# Reading side-chain swaps in a nanobody

The target is the dinitrogenase iron-molybdenum cofactor biosynthesis domain-containing protein from *Methylotuvimicrobium alcaliphilum*.

Target sequence: MTMKIAVASQNRKEVTGHTGRCRKFWIYRVEHESVTGKEILELTKEQSFHETSRLEPTPLDDINVLICGGIGDGLARRLAEKNIKVLVTKMIEPDLAIEAFLKGTLKTEPIEHHEHKH

Starting nanobody, numbered sequentially along the chain: QVQLVESGGGLVQAGGSLRLSCAASGRTSDLLTMGWFRQAPGKEREFVAAIQLIFGRTYYADSVKGRFTISRDNAKNTVYLQMNSLKPEDTAVYYCAASEKYDIDREGVGSYDYWGQGTQVTVSS

Nothing here is measured: every structure and every effect on binding is a computed prediction.

## 1. E100I

Q: The binder's E100, in CDR3, only grazes target T108. How would you rate E100I?

A: Most likely beneficial, and this variant replaces the starting design as the reference. I100 still only grazes T108, while binder D30 gains packing against target H113. The local contacts do not explain the gain.

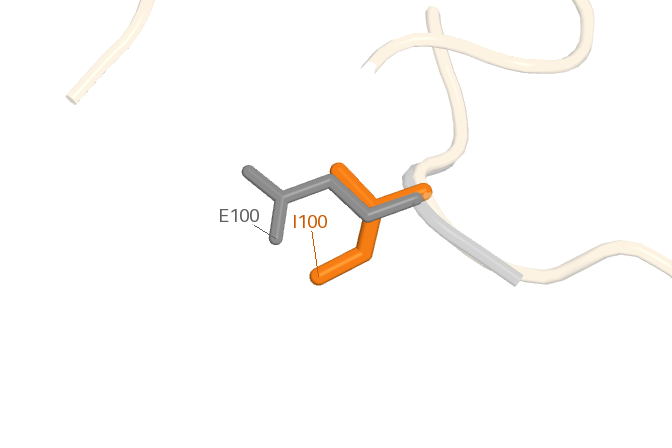
E100I, with the old side chain gray and the new orange; target residues, blue in close-ups, are too distant to appear. Each close-up shows one of several predicted models, with close polar atoms joined by dashes; a bond that most other predictions lack is treated as absent in the text.

## 2. S29T/F55Y/Y102R

Q: Binder S29 in CDR1 makes a backbone hydrogen bond to target K85. F55 in CDR2 rests against target M1, M3, E33, F101 and L102. Y102 in CDR3 covers target F101, G104 and L106, hydrogen-bonding to F101's backbone. What is the outcome of S29T/F55Y/Y102R?

A: A large predicted reduction, with no reliable bound arrangement. Replacing Y102's ring with a charged chain may spoil its packing, but the swaps cannot be separated.

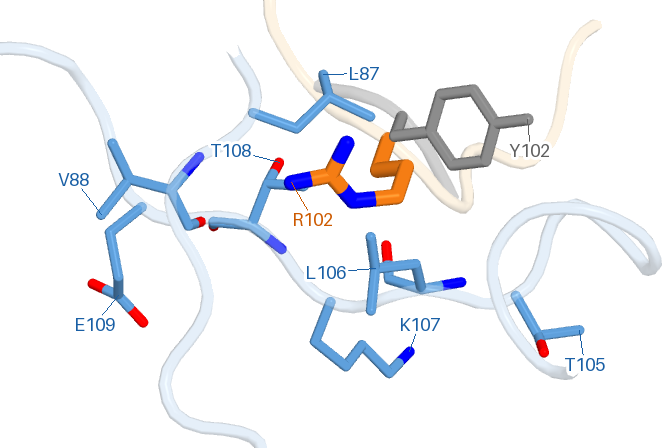
Y102R laid onto the reference's pose, near target L87, L106 and T108.

## 3. I54Y/Y102L/D103F

Q: Binder I54 in CDR2 nestles among target M3, K85, L87 and F101. Y102 also holds F101, and neighboring D103 forms a salt bridge with target K107. Should we worry about I54Y/Y102L/D103F?

A: Yes, binding is predicted to worsen greatly. The binder cannot be placed with confidence. Crowding at 54, the missing hydroxyl at 102 and the lost charge at 103 could all contribute.

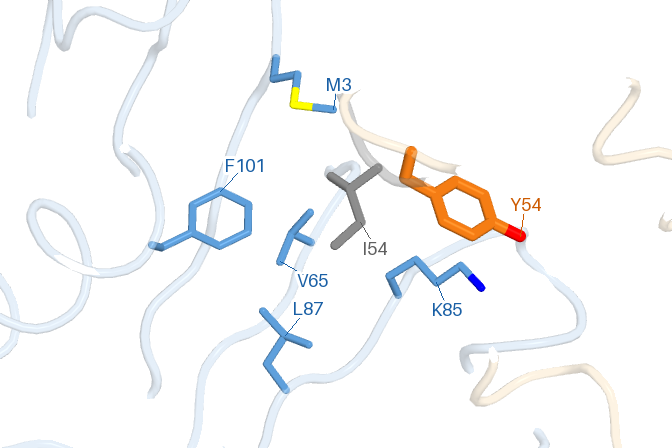
I54Y overlaid on the reference's pose, among target M3, K85, L87 and F101.

## 4. L32Y/I54D/I100P

Q: Binder L32 in CDR1 and I54 both touch target L87, while I100 skims target T108. How does L32Y/I54D/I100P rate?

A: Very harmful, most likely. No convincing complex emerges. Aspartate may be costly to bury among nonpolar side chains, and proline could distort CDR3.

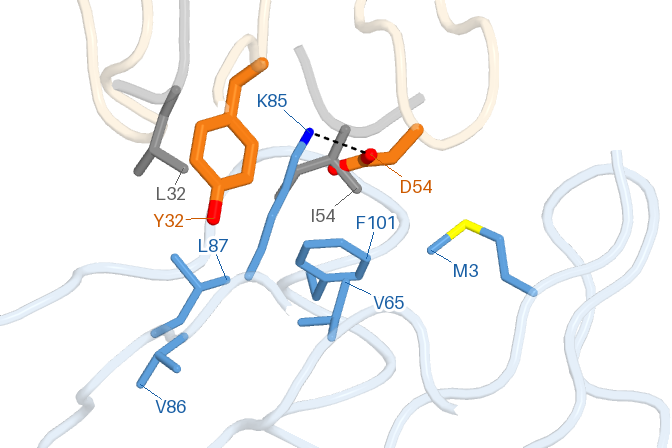
I54D and L32Y beside target K85, L87 and F101.

## 5. S29V/D30G/I54F

Q: Binder S29 and I54 both contact target K85, and D30 in CDR1 hydrogen-bonds to target H113. What does S29V/D30G/I54F do to binding?

A: A steep reduction is predicted, and the binder's placement becomes uncertain. Glycine removes the carboxylate at 30, while phenylalanine may be too bulky at 54.

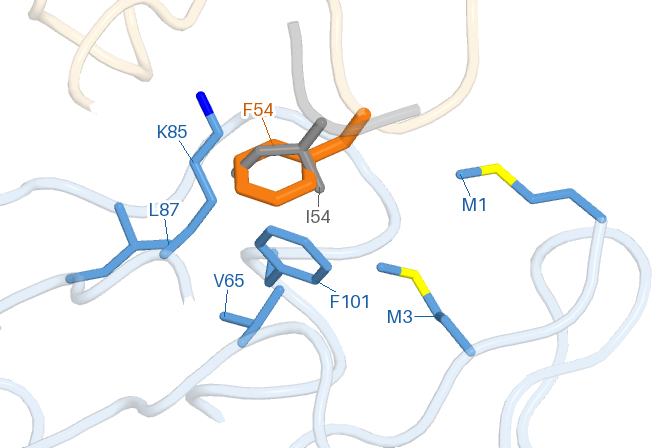
I54F among target M3, V65, L87 and F101.

## 6. T28I/I100K/K101S

Q: Binder T28 in CDR1 brushes target K85, and I100 and K101 in CDR3 scarcely reach target T108. Could T28I/I100K/K101S hurt binding?

A: Yes, it is predicted to worsen. I28 and S101 remain marginal contacts, K100 has no steady partner, and binder I54 loses target L87. Peripheral swaps may therefore shift how the center sits.

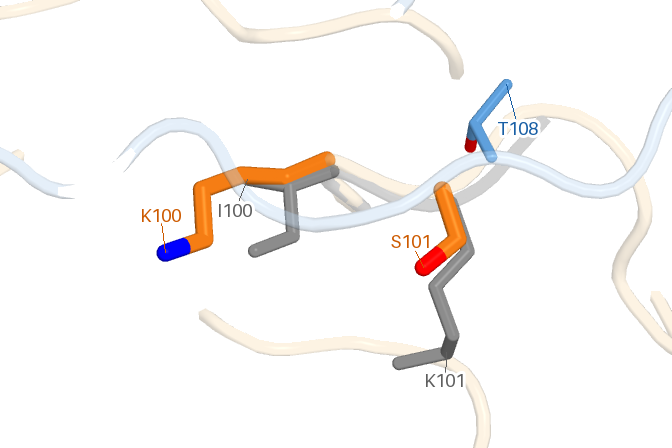
I100K and K101S near target T108.

## 7. I54L/R57G/Y102K

Q: Binder I54 and Y102 both lean on target F101. R57 in CDR2 forms a salt bridge with target E33 and a hydrogen bond to target L102's backbone. Your rating for I54L/R57G/Y102K?

A: Most likely very harmful, with no dependable binding geometry. Losing the ring at 102 is a plausible cause, though leucine's different branching or the missing arginine could also matter.

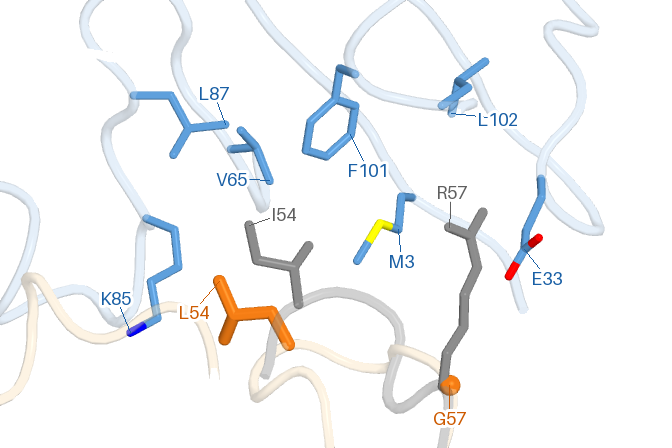
I54L and R57G on the reference's pose, with target E33, L87, F101 and L102.

## 8. R27K/D30S/K101S

Q: Binder R27 in CDR1 forms a salt bridge with target D73, near the like charge of target R77. R27 and D30 both hydrogen-bond to target H113, while K101 grazes target T108. What follows from R27K/D30S/K101S?

A: A large drop in predicted binding. Neither K27 nor S30 keeps a steady contact, and S101 stays peripheral. Lysine preserves the charge, but may lack arginine's reach and hydrogen-bonding geometry.

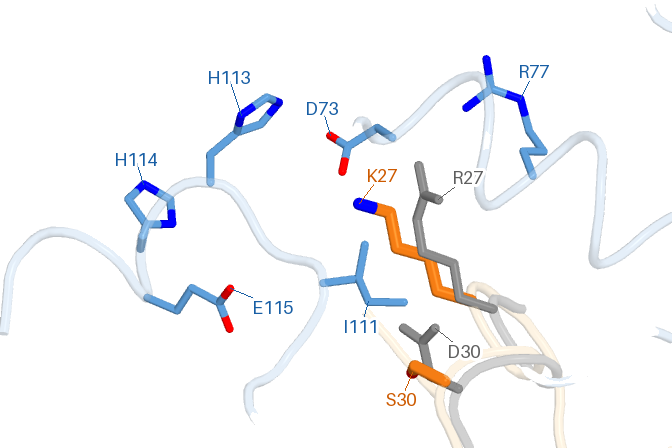
R27K and D30S near target D73, R77 and H113.

## 9. R27M/T28K/I54D

Q: Binder R27 engages target D73 and H113, T28 brushes target K85, and I54 lies against target L87 and F101. Is R27M/T28K/I54D cause for concern?

A: Yes, binding is expected to be much worse. No trustworthy pose is found. Methionine cannot form the salt bridge, and aspartate again brings charge to a largely nonpolar patch; either could be responsible.

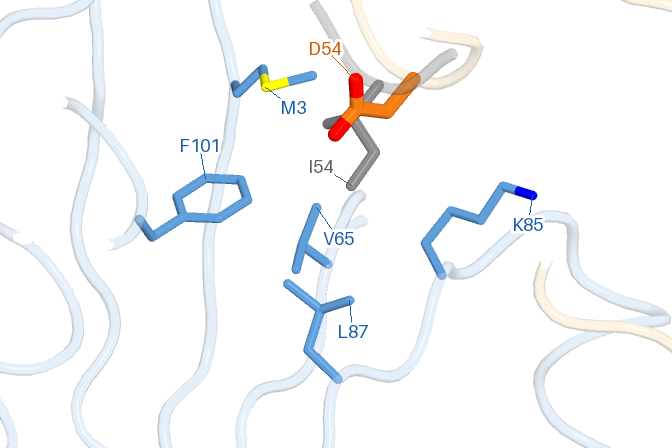
I54D laid onto the reference's pose, among target M3, K85, L87 and F101.

## 10. I100E/K101E/I104G

Q: In the binder's CDR3, I100 and K101 hardly touch target T108, and I104 has no lasting contact. How would you judge I100E/K101E/I104G?

A: Severely harmful, most likely, and the complex is no longer well defined. Direct contacts do not explain this. Added negative charge or glycine's flexibility might unsettle the loop carrying binder Y102 and D103.

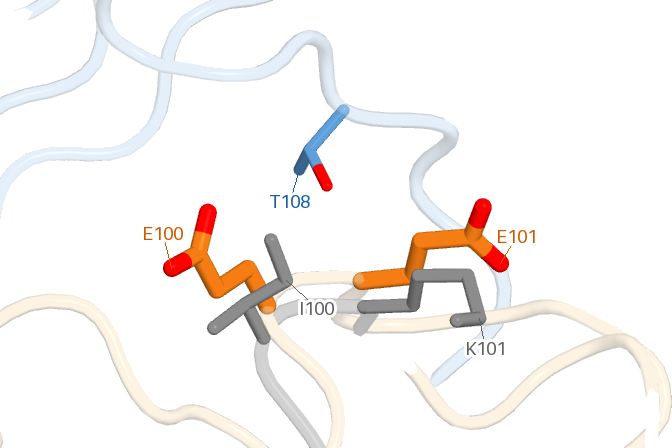
I100E and K101E beside target T108.

## 11. D30S

Q: Binder D30 both packs against and hydrogen-bonds to target H113. What is the outcome of D30S alone?

A: A predicted reduction. S30 makes no steady contact, and binder R27 also loses its packing against H113. Aspartate seems to hold the histidine in a way that the shorter, neutral serine cannot.

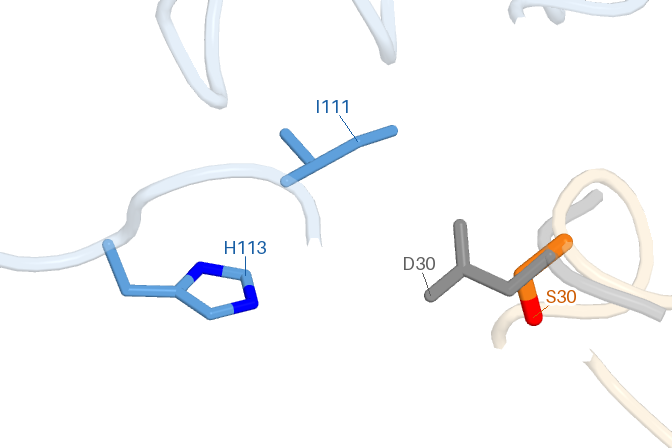
D30S near target I111 and H113.

## 12. F55R/R57S/K101R

Q: Binder F55 covers target M1, M3, E33, F101 and L102, R57 pairs with E33, and K101 skims target T108. Should we fear F55R/R57S/K101R?

A: No, binding is predicted to improve, and this variant becomes the reference. R55 packs against M1 and F101, S57 has no steady partner, and R101 remains marginal. Binder Y102 gains packing with target L87 and T108, plus a backbone hydrogen bond to T108. That closer seating may outweigh the lost salt bridge, though no single swap can take credit.

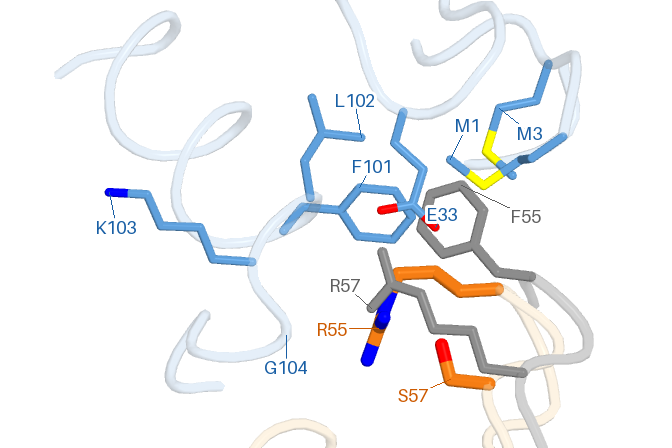
F55R and R57S near target M1, E33, F101 and L102.

## 13. I54R

Q: Binder I54 now touches target K85, L87 and F101. How would you rate I54R?

A: Very harmful, according to the prediction. This swap alone leaves no credible pose. A long, positive side chain probably fits poorly against nonpolar residues and beside the positive K85.

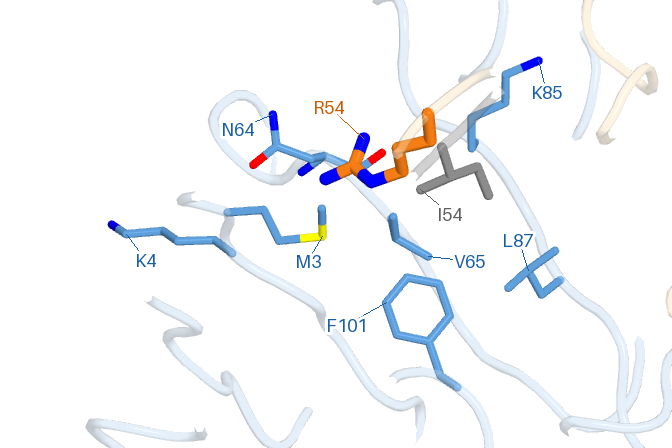
I54R overlaid on the reference's pose, among target V65, K85, L87 and F101.

## 14. L31A/Y102F/D103Y

Q: Binder L31 in CDR1 makes a backbone hydrogen bond to target K85, Y102 bonds to target F101's backbone, and D103 pairs with target K107. What comes of L31A/Y102F/D103Y?

A: A large computed reduction, with the binder's position unresolved. Phenylalanine keeps the ring but drops the hydroxyl, and tyrosine at 103 gives up the negative charge. Either loss, or trimming L31, could explain it.

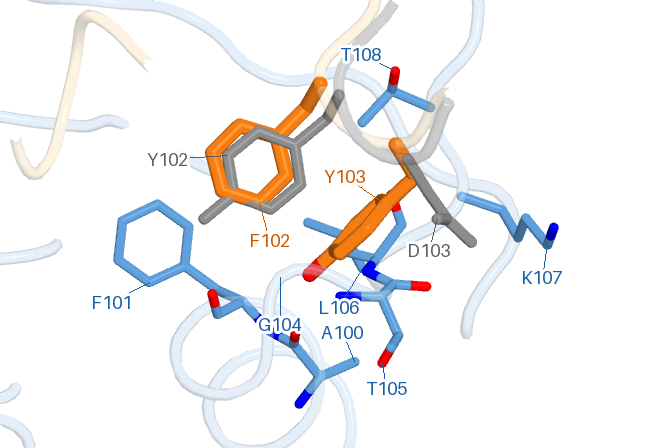
Y102F and D103Y on the reference's pose, near target F101, L106 and K107.

## 15. I54A/R55L/R101Y

Q: Binder I54 contacts target K85, L87 and F101, R55 lies on target M1 and F101, and R101 grazes target T108. Might I54A/R55L/R101Y wreck binding?

A: No, it is expected to enhance it, and the variant becomes the reference. A54 keeps K85 and F101, L55 meets target M3, F101 and L102, and Y101 reaches target P110.

Binder T28 takes over from S29 in backbone bonding to K85. Binder L32 gains packing with T108 as Y102 loses it, and D30 stops packing against target H113. A small residue at 54 may let the new nonpolar side chains settle in, but the swaps are tested only together.

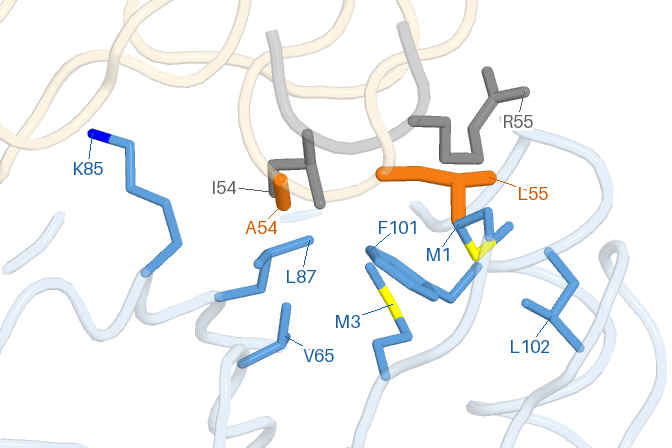
I54A and R55L among target M3, K85, F101 and L102.

## 16. D30A

Q: Binder D30 retains its hydrogen bond to target H113. What is the outcome of D30A?

A: A large predicted reduction, with no reliable pose. Alanine's methyl group cannot make that bond. Together with D30S, this suggests that the carboxylate anchors CDR1.

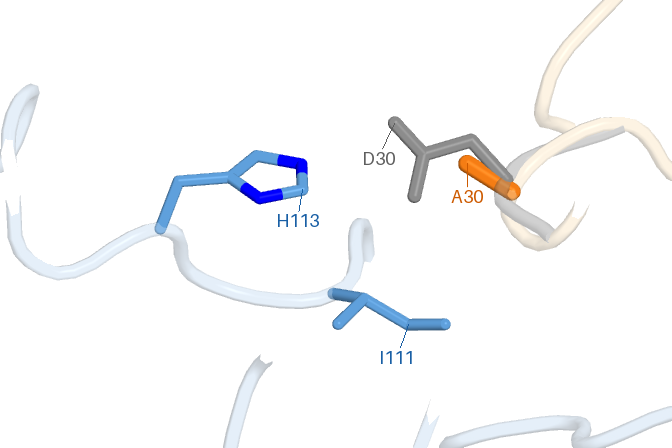
D30A laid onto the reference's pose, near target I111 and H113.

## What this target wants

The best design is variant 15, which carries I54A/F55L/R57S/E100I/K101Y relative to the start. It is predicted to bind far better, with a confidently modelled interface.

Final sequence: QVQLVESGGGLVQAGGSLRLSCAASGRTSDLLTMGWFRQAPGKEREFVAAIQLALGSTYYADSVKGRFTISRDNAKNTVYLQMNSLKPEDTAVYYCAASIYYDIDREGVGSYDYWGQGTQVTVSS

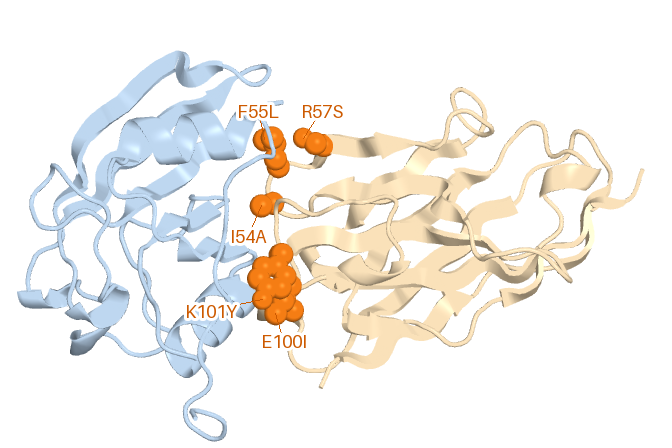
The final complex, with the target pale blue, the binder pale orange and side chains that differ from the start as orange spheres.

In the binder's CDR1, the predictions favor aspartate at 30 for target H113, with R27 alongside. T28 and L31 supply backbone hydrogen bonds to the target strand at K85, and L32 adds nonpolar packing against target L87.

In CDR2, they favor a compact nonpolar residue at 54 and leucine at 55, both against the target's helical F101. The salt bridge from binder position 57 appears dispensable.

In CDR3, they favor tyrosine at 102 for its ring and hydrogen bonding, aspartate at 103 for target K107, and I100 and Y101 against target P110.

The clearest things to avoid are arginine at 54 and serine or alanine at 30, each tested alone. Aromatic residues or aspartate at 54, and replacements of R27, Y102 or D103, also look unfavorable, though that evidence comes only from combined swaps.